# Substitutions in a minibinder against a HutD family protein

The target is a HutD family protein from Xanthomonadales.

Target sequence: MRIRRLDSSHYRRMVWKNGGGITTEIARSPAAGDDFDWRISIAEIAQDGDFSIFPDVDRELMLLDGGGIELLIGSEENVILDTRYRKHAFPGEAPVSCRLLDGPTRDFNVMVRRGRCRAELLARTIVGPQLLFPAVATNWLIHVASGEAICKDRPDIAAAAAGDTLLIEFEQRAAQPLVLNGSGEWVMVRLVDSAAEAAALA

Starting binder sequence: MSKLLELKIKEAIKVYAEYLGISVSLDEITVEQINDYEFIATIKGYPGLKLAALVLGPKEKDDFSYIAHLDPR

A model of the two together, with the target as the first chain:
């Protein structure tokens, strides 16, 4: 099992061409090149505007901070994210515009290449130990929105503080779950290799 | 919920209980499905303890990746 602790020194900030926001890329795979299987980022959206188009990508957006955001997706779908951790999934090729309900927002963004990777996005309030069981084709990304996350029995991994991220990769079927201690609220992403998942179903 | 999935969830809840210092048999664990991926488990003799099991993945293979959470009631 490989565990990487990421902080702001690992993240890549990109100012939008229209000047309306900033994207902070937390992690991606592959880490280099023009193509990705998955990409995790936080968007700081400061004005109304259009989202970029990403062909063959599935997206899910979750409100982290701010007064809320309205997504206008295609010609007929209108979605309001006005509560922390509310989320919505949509195809990357859909035209999307956004309207800020009350000031800037911070929004957690999950992108996966359709057919290569699948993601499951959730936010949890942390009460007691959290156990991650090894599963077929599964890796985890845990972003600490508040509080901290601590890998039990891994003194080589410093605690992840608010704003930090744990990337957890199960290299082979482990016999034991990973135990995470800590507090606060975590944004958790389960990343699944689609080919490996399909083979396990066969 | 399939009987095989229920058994796998109970086995994982038993592992979690051991981390809490609780020794239980599978017969003492009750599992209730809340939605497509979330299950709540309770343990006989510990009525204030509710454990969430999140079953993320192909349910037919009874794979899952996450059990986490005491619900303080």
């Amino acid at each position: 099992m490989r565990i990487r602790r990421l902080d702001s020194s690992h993240y890549r900030r990109m100012v939008w061409k229209n000047g309306g926001g900033i994207t902070t890329e937390i992690a991606r795979s592959p880490a280099a090149g023009d193509d990705f299987d998955w990409r995790i980022s936080i968007a700081e959206i400061a004005q109304d505007g259009d989202f970029s188009i990403f062909p063959d990508v599935d997206r899910e957006l979750m409100l982290l901070d701010g007064g809320g955001i309205e997504l206008l997706i295609g010609s007929e779908e209108n979605v309001i994210l006005d509560t922390r951790y509310r989320k919505h999934a949509f195809p990357g090729e859909a035209p999307v515009s956004c309207r800020l309900l009350d000031g800037p927002t911070r929004d957690f963004n999950v992108m996966v290449r359709r057919g290569r990777c699948r993601a499951e996005l959730l936010a949890r309030t942390i009460v007691g130990p959290q156990l991650l069981f090894p599963a077929v084709a599964t890796n985890w990304l845990i972003h600490v929105a508040s509080g901290e996350a601590i890998c039990k029995d891994r003194p080589d991994i410093a605690a992840a503080a608010a704003g930090d991220t744990l990337l957890i990769e199960f290299e082979q079927r482990a016999a034991q779950p990973l135990v995470l201690n800590g507090s606060g609220e975590w944004v958790m992403v389960r990343l699944v290799d689609s080919a490996a998942e399909a083979a396990a179903l066969a | 919920m399939s009987k095989l999935l229920e058994l796998k969830i109970k086995e994982a809840i038993k592992v979690y209980a051991e981390y809490l210092g609780i020794s239980v048999s599978l017969d003492e664990i009750t599992v209730e499905q809340i939605n497509d991926y979330e299950f709540i488990a309770t343990i006989k003799g510990y009525p204030g303890l509710k454990l969430a099991a999140l079953v993320l993945g192909p349910k037919e293979k009874d794979d899952f990746s996450y059990i986490a959470h005491l619900d303080p009631r």

Nothing here is measured in a laboratory: every structure and every outcome is a computed prediction.

1. How does L56Y change affinity for the target? It probably leaves it unchanged. Leu56, in the binder's third strand, rests against the target's Trp140 and Arg190, and its backbone hydrogen-bonds to that arginine. The larger tyrosine meets target Glu120 and Leu122 instead. The binder also shifts, bringing its Ser65 against Arg190 and its Tyr66 into backbone pairing with target Phe133. Gains and losses may cancel. The starting design remains the template, the best design so far, on which the next substitution is made.

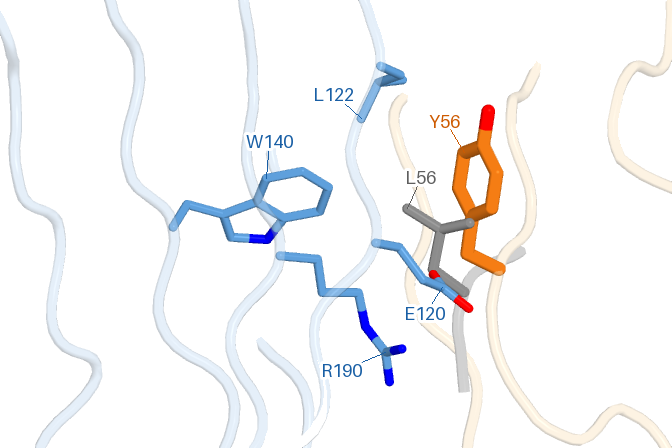
L56Y, with the old side chain in gray, the new one in orange, and target Glu120, Leu122, Trp140 and Arg190 in blue. Dashes in these pictures mark polar contacts in a single prediction; the text follows the consensus of the predictions, so the two can differ.

2. Is A68M predicted to strengthen or weaken binding? Neither; predicted binding stays about the same. Ala68, in the binder's fourth strand, only grazes the target's Arg124, Pro129, Gln130 and Leu131. Methionine is much longer, yet it merely brushes Pro129 and Gln130, so it apparently finds no pocket to fill. The template keeps alanine.

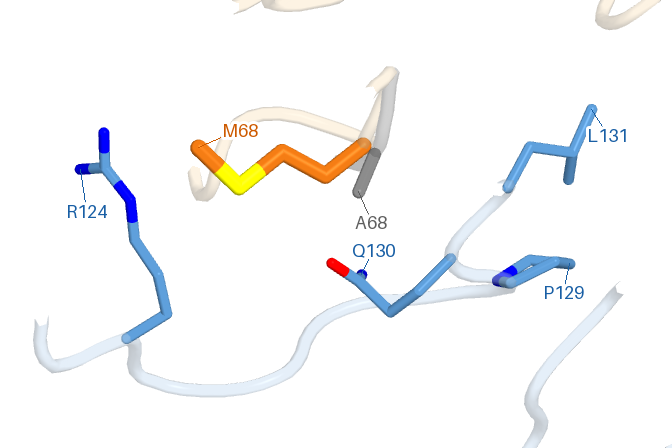
A68M beside target Arg124, Pro129, Gln130 and Leu131.

3. Does I67Y damage the interface? No, binding is expected to hold. Ile67, in the binder's fourth strand, forms a backbone hydrogen bond with target Leu131 and leans on Phe133. Tyrosine lies against target Arg124, Gln130, Leu132 and Met188, while the binder's Tyr66 pairs with Phe133 and its Ser65 settles against target Arg190. The strand seems to exchange one workable arrangement for another, and Ile67 stays.

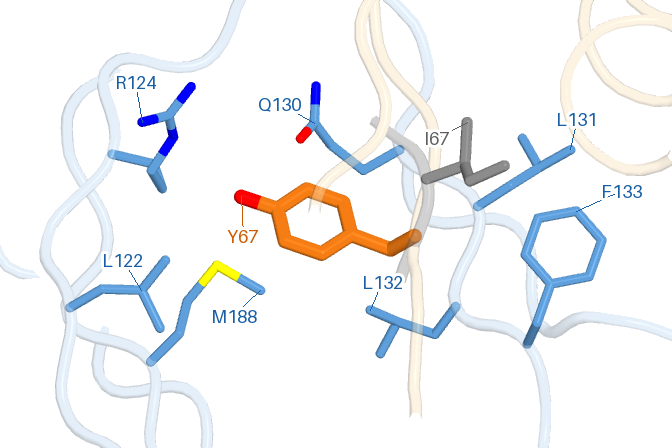
I67Y among target residues including Arg124, Gln130, Leu131, Leu132, Phe133 and Met188.

4. Is the design with L56Q and A68G predicted to improve on the template? No, the two are roughly equal. The binder's Gln56 gives up leucine's contacts with target Trp140 and Arg190, hydrogen-bonding instead to Thr138 and the backbone of Val136. Binder Gly68, like alanine, hardly reaches the target. As the binder shifts, its Asp63 forms a salt bridge with target Arg173, and the backbones of its Val55 and His69 bond to target Arg190 and Arg124, respectively. These polar contacts may offset the lost packing. Neither substitution is kept.

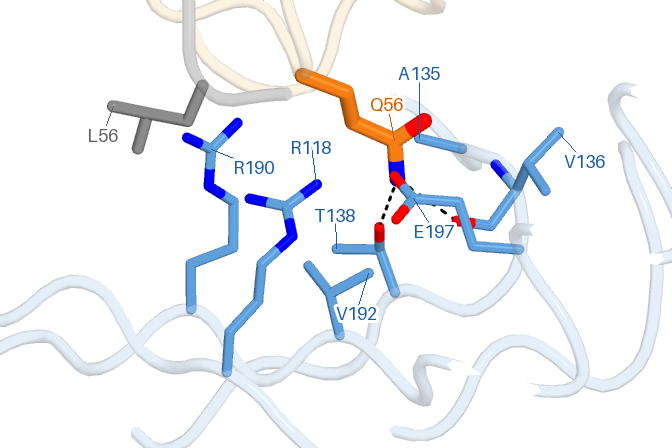
L56Q with target residues including Val136, Thr138 and Arg190.

5. After L54V and F64W, does predicted binding go down? No, it rises by a large margin. In the binder's third strand, Val54 touches target Arg124 just as leucine does. In a binder loop, Phe64 skims target Phe133, Pro134 and Ala135, whereas tryptophan skims only Ala135. The binder moves, with its Tyr66 pairing with Phe133 and its Ser65 resting on target Arg190, but those contacts also arise in designs 1 and 3 without benefit. Valine's preference for strands might help, though the contacts do not explain the gain and neither substitution can be credited alone. Both enter the template.

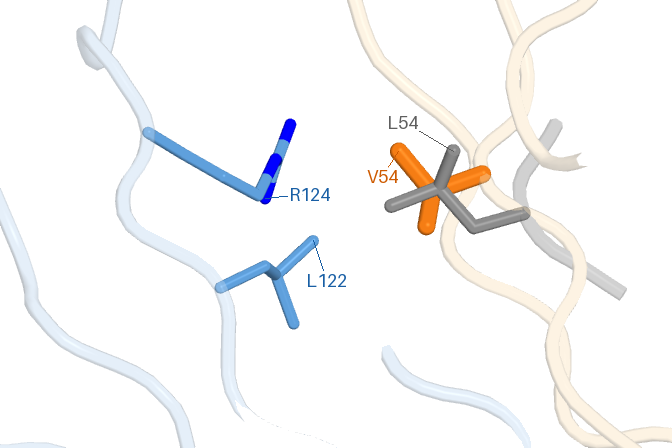
L54V next to target Leu122 and Arg124.

6. What does L56Q do to affinity on this template? It is predicted to lower it sharply. The binder's Leu56 now nestles among target Glu120, Trp140 and Arg190, and glutamine replaces that packing with a hydrogen bond to Glu120. A polar amide is probably a poor cover for the tryptophan ring and the carbon stems of the charged residues. Design 4 tolerates glutamine, but with a different pose and other polar contacts. Leucine stays.

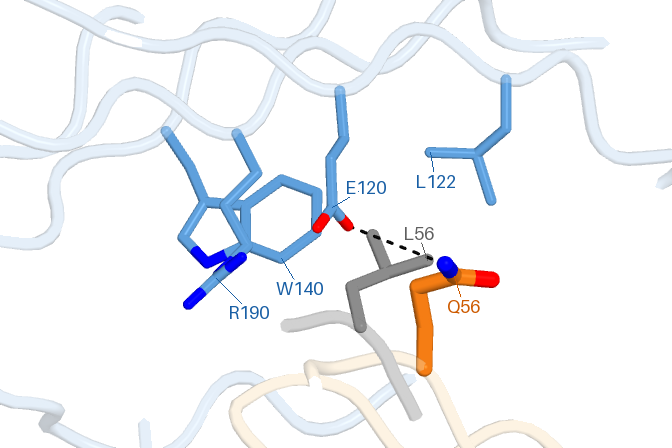
L56Q facing target Glu120, Leu122, Trp140 and Arg190.

7. Should Y19M strengthen or weaken binding? It is predicted to weaken it. Tyr19, on the binder's first helix, lies across target Pro129, Leu131, Lys152 and Val179. Methionine keeps the nonpolar partners but loses Lys152, and a new contact between binder His69 and target Arg124 does not make up the difference. The broad ring probably covers this patch better than a thin, flexible chain, and the template retains it.

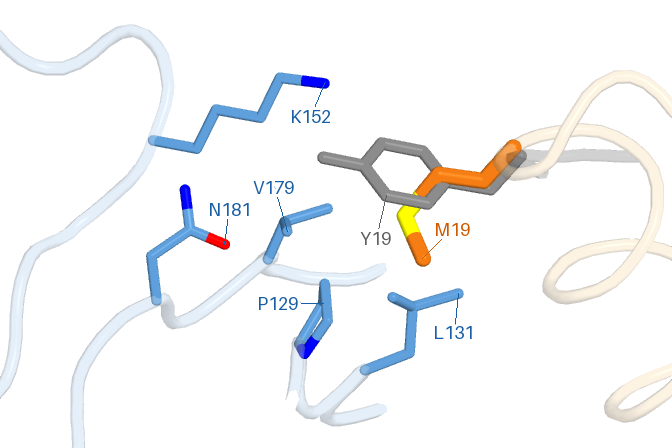
Y19M with target Pro129, Leu131, Lys152, Val179 and Asn181.

8. Does Y66I harm the interface? No, predicted binding benefits. At this position in the binder's fourth strand, tyrosine and isoleucine both touch target Phe133 and pair with its backbone, so the contacts offer no clear reason. One possibility is that isoleucine, which branches close to the backbone and favors an extended chain, steadies the strand for pairing. Y66I is carried forward.

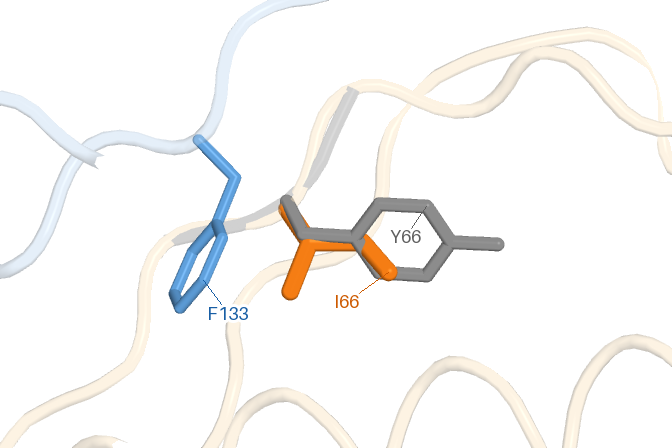
Y66I alongside target Phe133.

9. Is L56Y a predicted improvement on the current template? No, it is a step backward. The binder's Leu56 contacts target Glu120, Trp140 and Arg190; tyrosine keeps Glu120 and Arg190 but trades Trp140 for Leu122. Glutamine also loses Trp140 in design 6, suggesting that this contact matters in the present pose. The neutral result in design 1 comes with a shift and added contacts that may mask the cost. The template is unchanged.

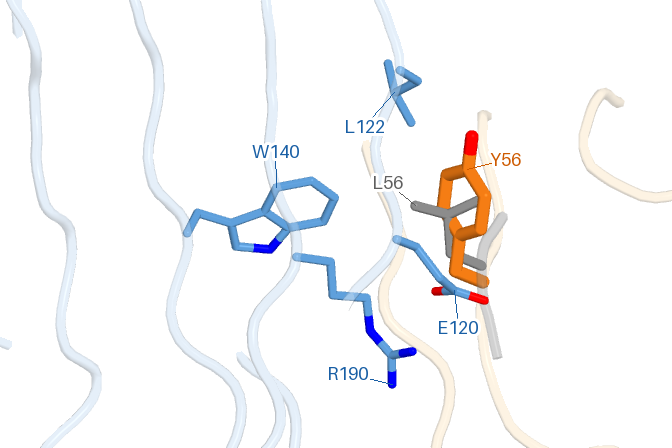
L56Y near target Glu120, Leu122, Trp140 and Arg190.

10. Does predicted binding fall after D63N? No, it goes up instead. Asp63, in a binder loop, hydrogen-bonds to the backbone of target Val136. Asparagine preserves that bond, sits against Val136, and adds a hydrogen bond to target Glu197 and another from its own backbone to target Arg190. A neutral amide can donate a hydrogen bond to a glutamate that would repel aspartate, which plausibly explains the gain. Elsewhere, binder Ser65 gains contact with target Trp140, while binder Ile66 loses its packing against target Phe133. D63N joins the template.

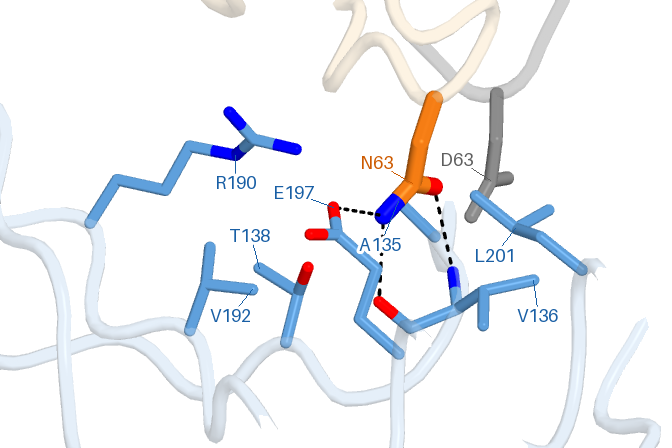
D63N amid target residues including Val136, Thr138, Arg190 and Glu197.

11. How do Y19F and I66E together change affinity? They are predicted to lower it greatly. The binder's Tyr19 loses its hydroxyl at the target patch of Pro129, Leu131, Lys152 and Val179, and its Ile66, paired with target Phe133, becomes a charged residue less suited to a strand. This design cannot be placed reliably on the target, so its contacts are unknown. Either substitution or both could be responsible, and neither is kept.

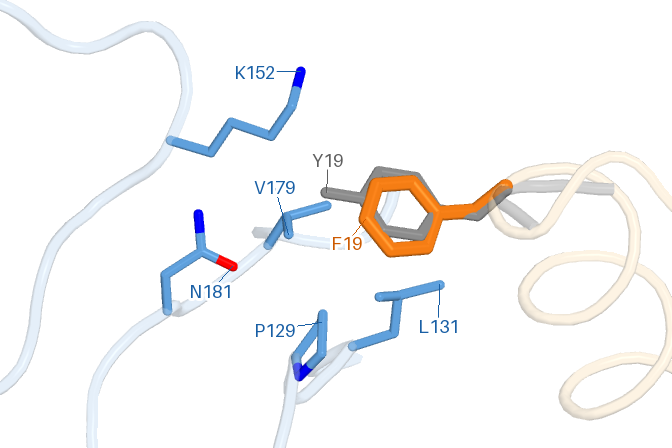
Y19F, laid onto the template's pose, with target Pro129, Leu131, Lys152, Val179 and Asn181.

12. Is A12L expected to strengthen or weaken binding? It is predicted to weaken it severely. Ala12, on the binder's first helix, sits against target Phe133, and leucine touches the same residue. With no change of partner to explain the loss, crowding is a reasonable inference: a methyl group may fit where a bulkier side chain strains the helix against the ring. Alanine stays.

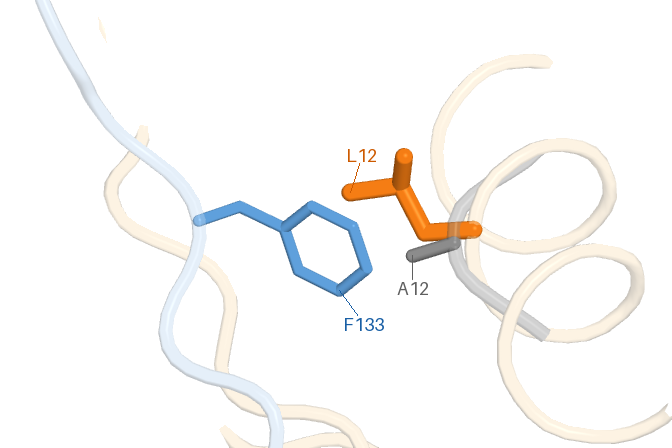
A12L opposite target Phe133.

13. Does V54I damage the interface? No, modelled binding holds. Isoleucine keeps the contact that binder Val54 makes with target Arg124 and also reaches Leu122. Binder Ile66 regains its packing with target Phe133, and binder His69 trades packing with target Gln130 for Arg124. The site seems to accept either branched side chain, but the extra reach brings no clear advantage, so valine remains.

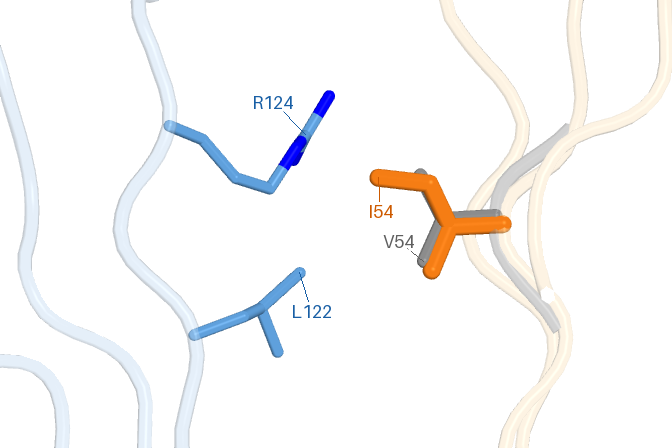
V54I beside target Leu122 and Arg124.

14. Is A12S predicted to do better than the template? No, it is roughly equal. Serine at binder position 12 meets target Phe133 as alanine does. It adds polarity but little bulk, so the contrast with leucine suggests that size matters more here than hydrophobic character. The template keeps Ala12.

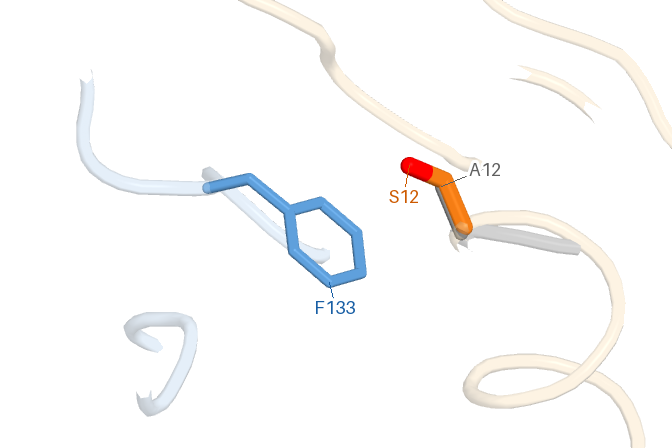
A12S with target Phe133.

15. After A12V, does predicted binding go down? Yes, it does. Valine on the binder's helix still touches target Phe133, but carries more bulk close to the backbone. The results fit a tight space: serine is tolerated, valine carries a cost, and the larger leucine carries a heavy one. This substitution is set aside.

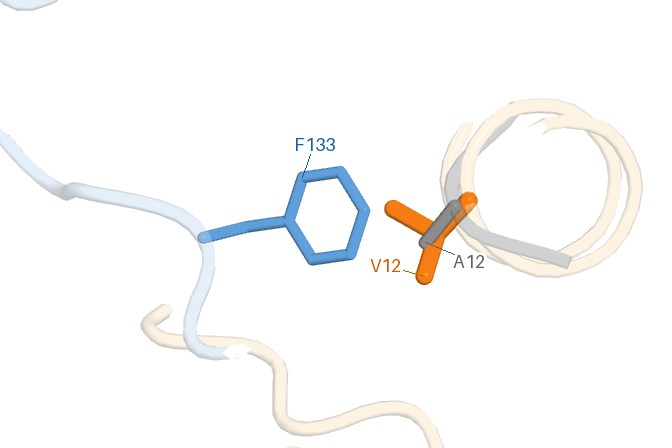
A12V next to target Phe133.

16. How does Y16M affect affinity? Predicted affinity stays about level. Tyr16, on the binder's first helix, lies against target Pro129 and Leu131 and hydrogen-bonds to the Pro129 backbone. Methionine retains only Leu131, while binder Ile67 picks up target Gln130. The hydrogen bond therefore looks dispensable, at least with this nonpolar replacement. Tyrosine stays in the template.

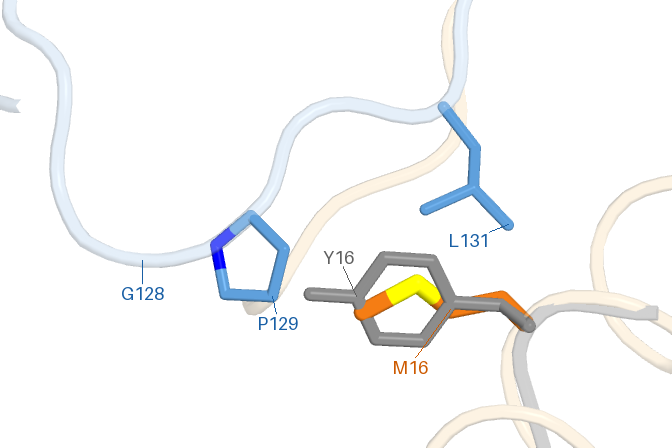
Y16M near target Gly128, Pro129 and Leu131.

17. Is Y37T predicted to strengthen or weaken binding? Neither; predicted binding is much the same. Tyr37, in a binder loop, leans on target Leu122, whereas the shorter threonine makes no lasting contact with the target. That contact apparently contributes little, and the template is unchanged.

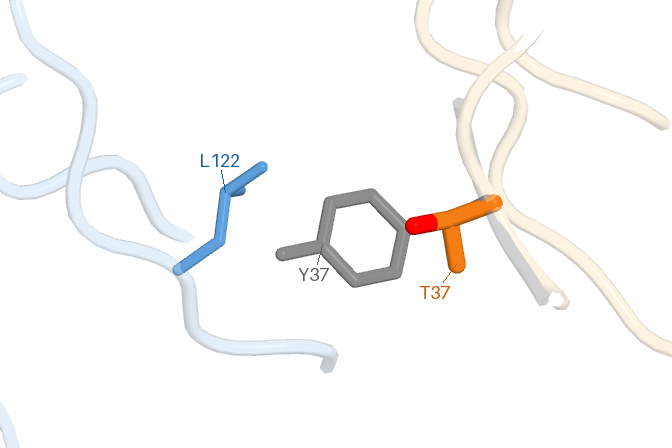
Y37T with target Leu122.

The best design overall is design 10, which carries L54V, D63N, F64W and Y66I. Its interface is modelled with confidence, and it is predicted to bind far better than the starting design.

Final binder sequence: MSKLLELKIKEAIKVYAEYLGISVSLDEITVEQINDYEFIATIKGYPGLKLAAVVLGPKEKDNWSIIAHLDPR

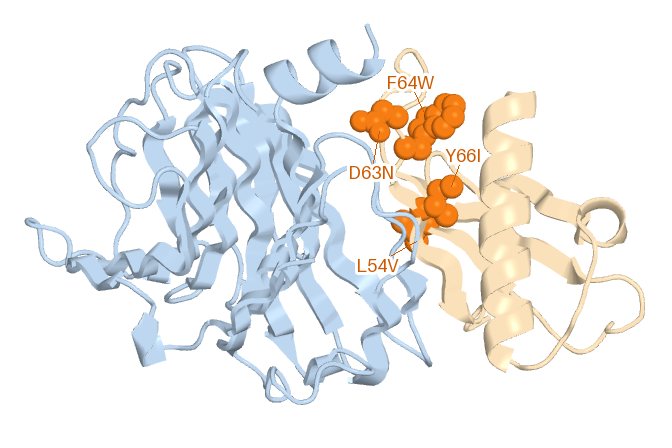
The whole final complex, with the target in pale blue, the binder in pale orange, and side chains that differ from the start as orange spheres.

Against this target, the predictions favor a binder strand that pairs with the target's backbone, joining binder Ile66 to target Phe133 and binder Ala68 to target Leu131. Isoleucine does better than tyrosine at position 66. Alongside, binder Ile67 covers target Leu132, Trp140 and Met188, and binder Ser65 hydrogen-bonds to target Arg190.

On the binder's helix, they favor a small residue at 12, facing target Phe133, and tyrosine over methionine at 19, reaching target Lys152. Elsewhere on the binder, they favor leucine at 56 against target Trp140 and a neutral amide at 63 near target Glu197. Binder Val54 and Trp64 are supported as a pair, with isoleucine serving about equally at 54. Binder positions 16, 37, 67 and 68 tolerate the replacements tried, although the last two are varied only in the starting design.

The predictions argue against bulk at binder position 12, glutamine or tyrosine at 56 in the final pose, a return to aspartate at 63, and the combination of Y19F with I66E.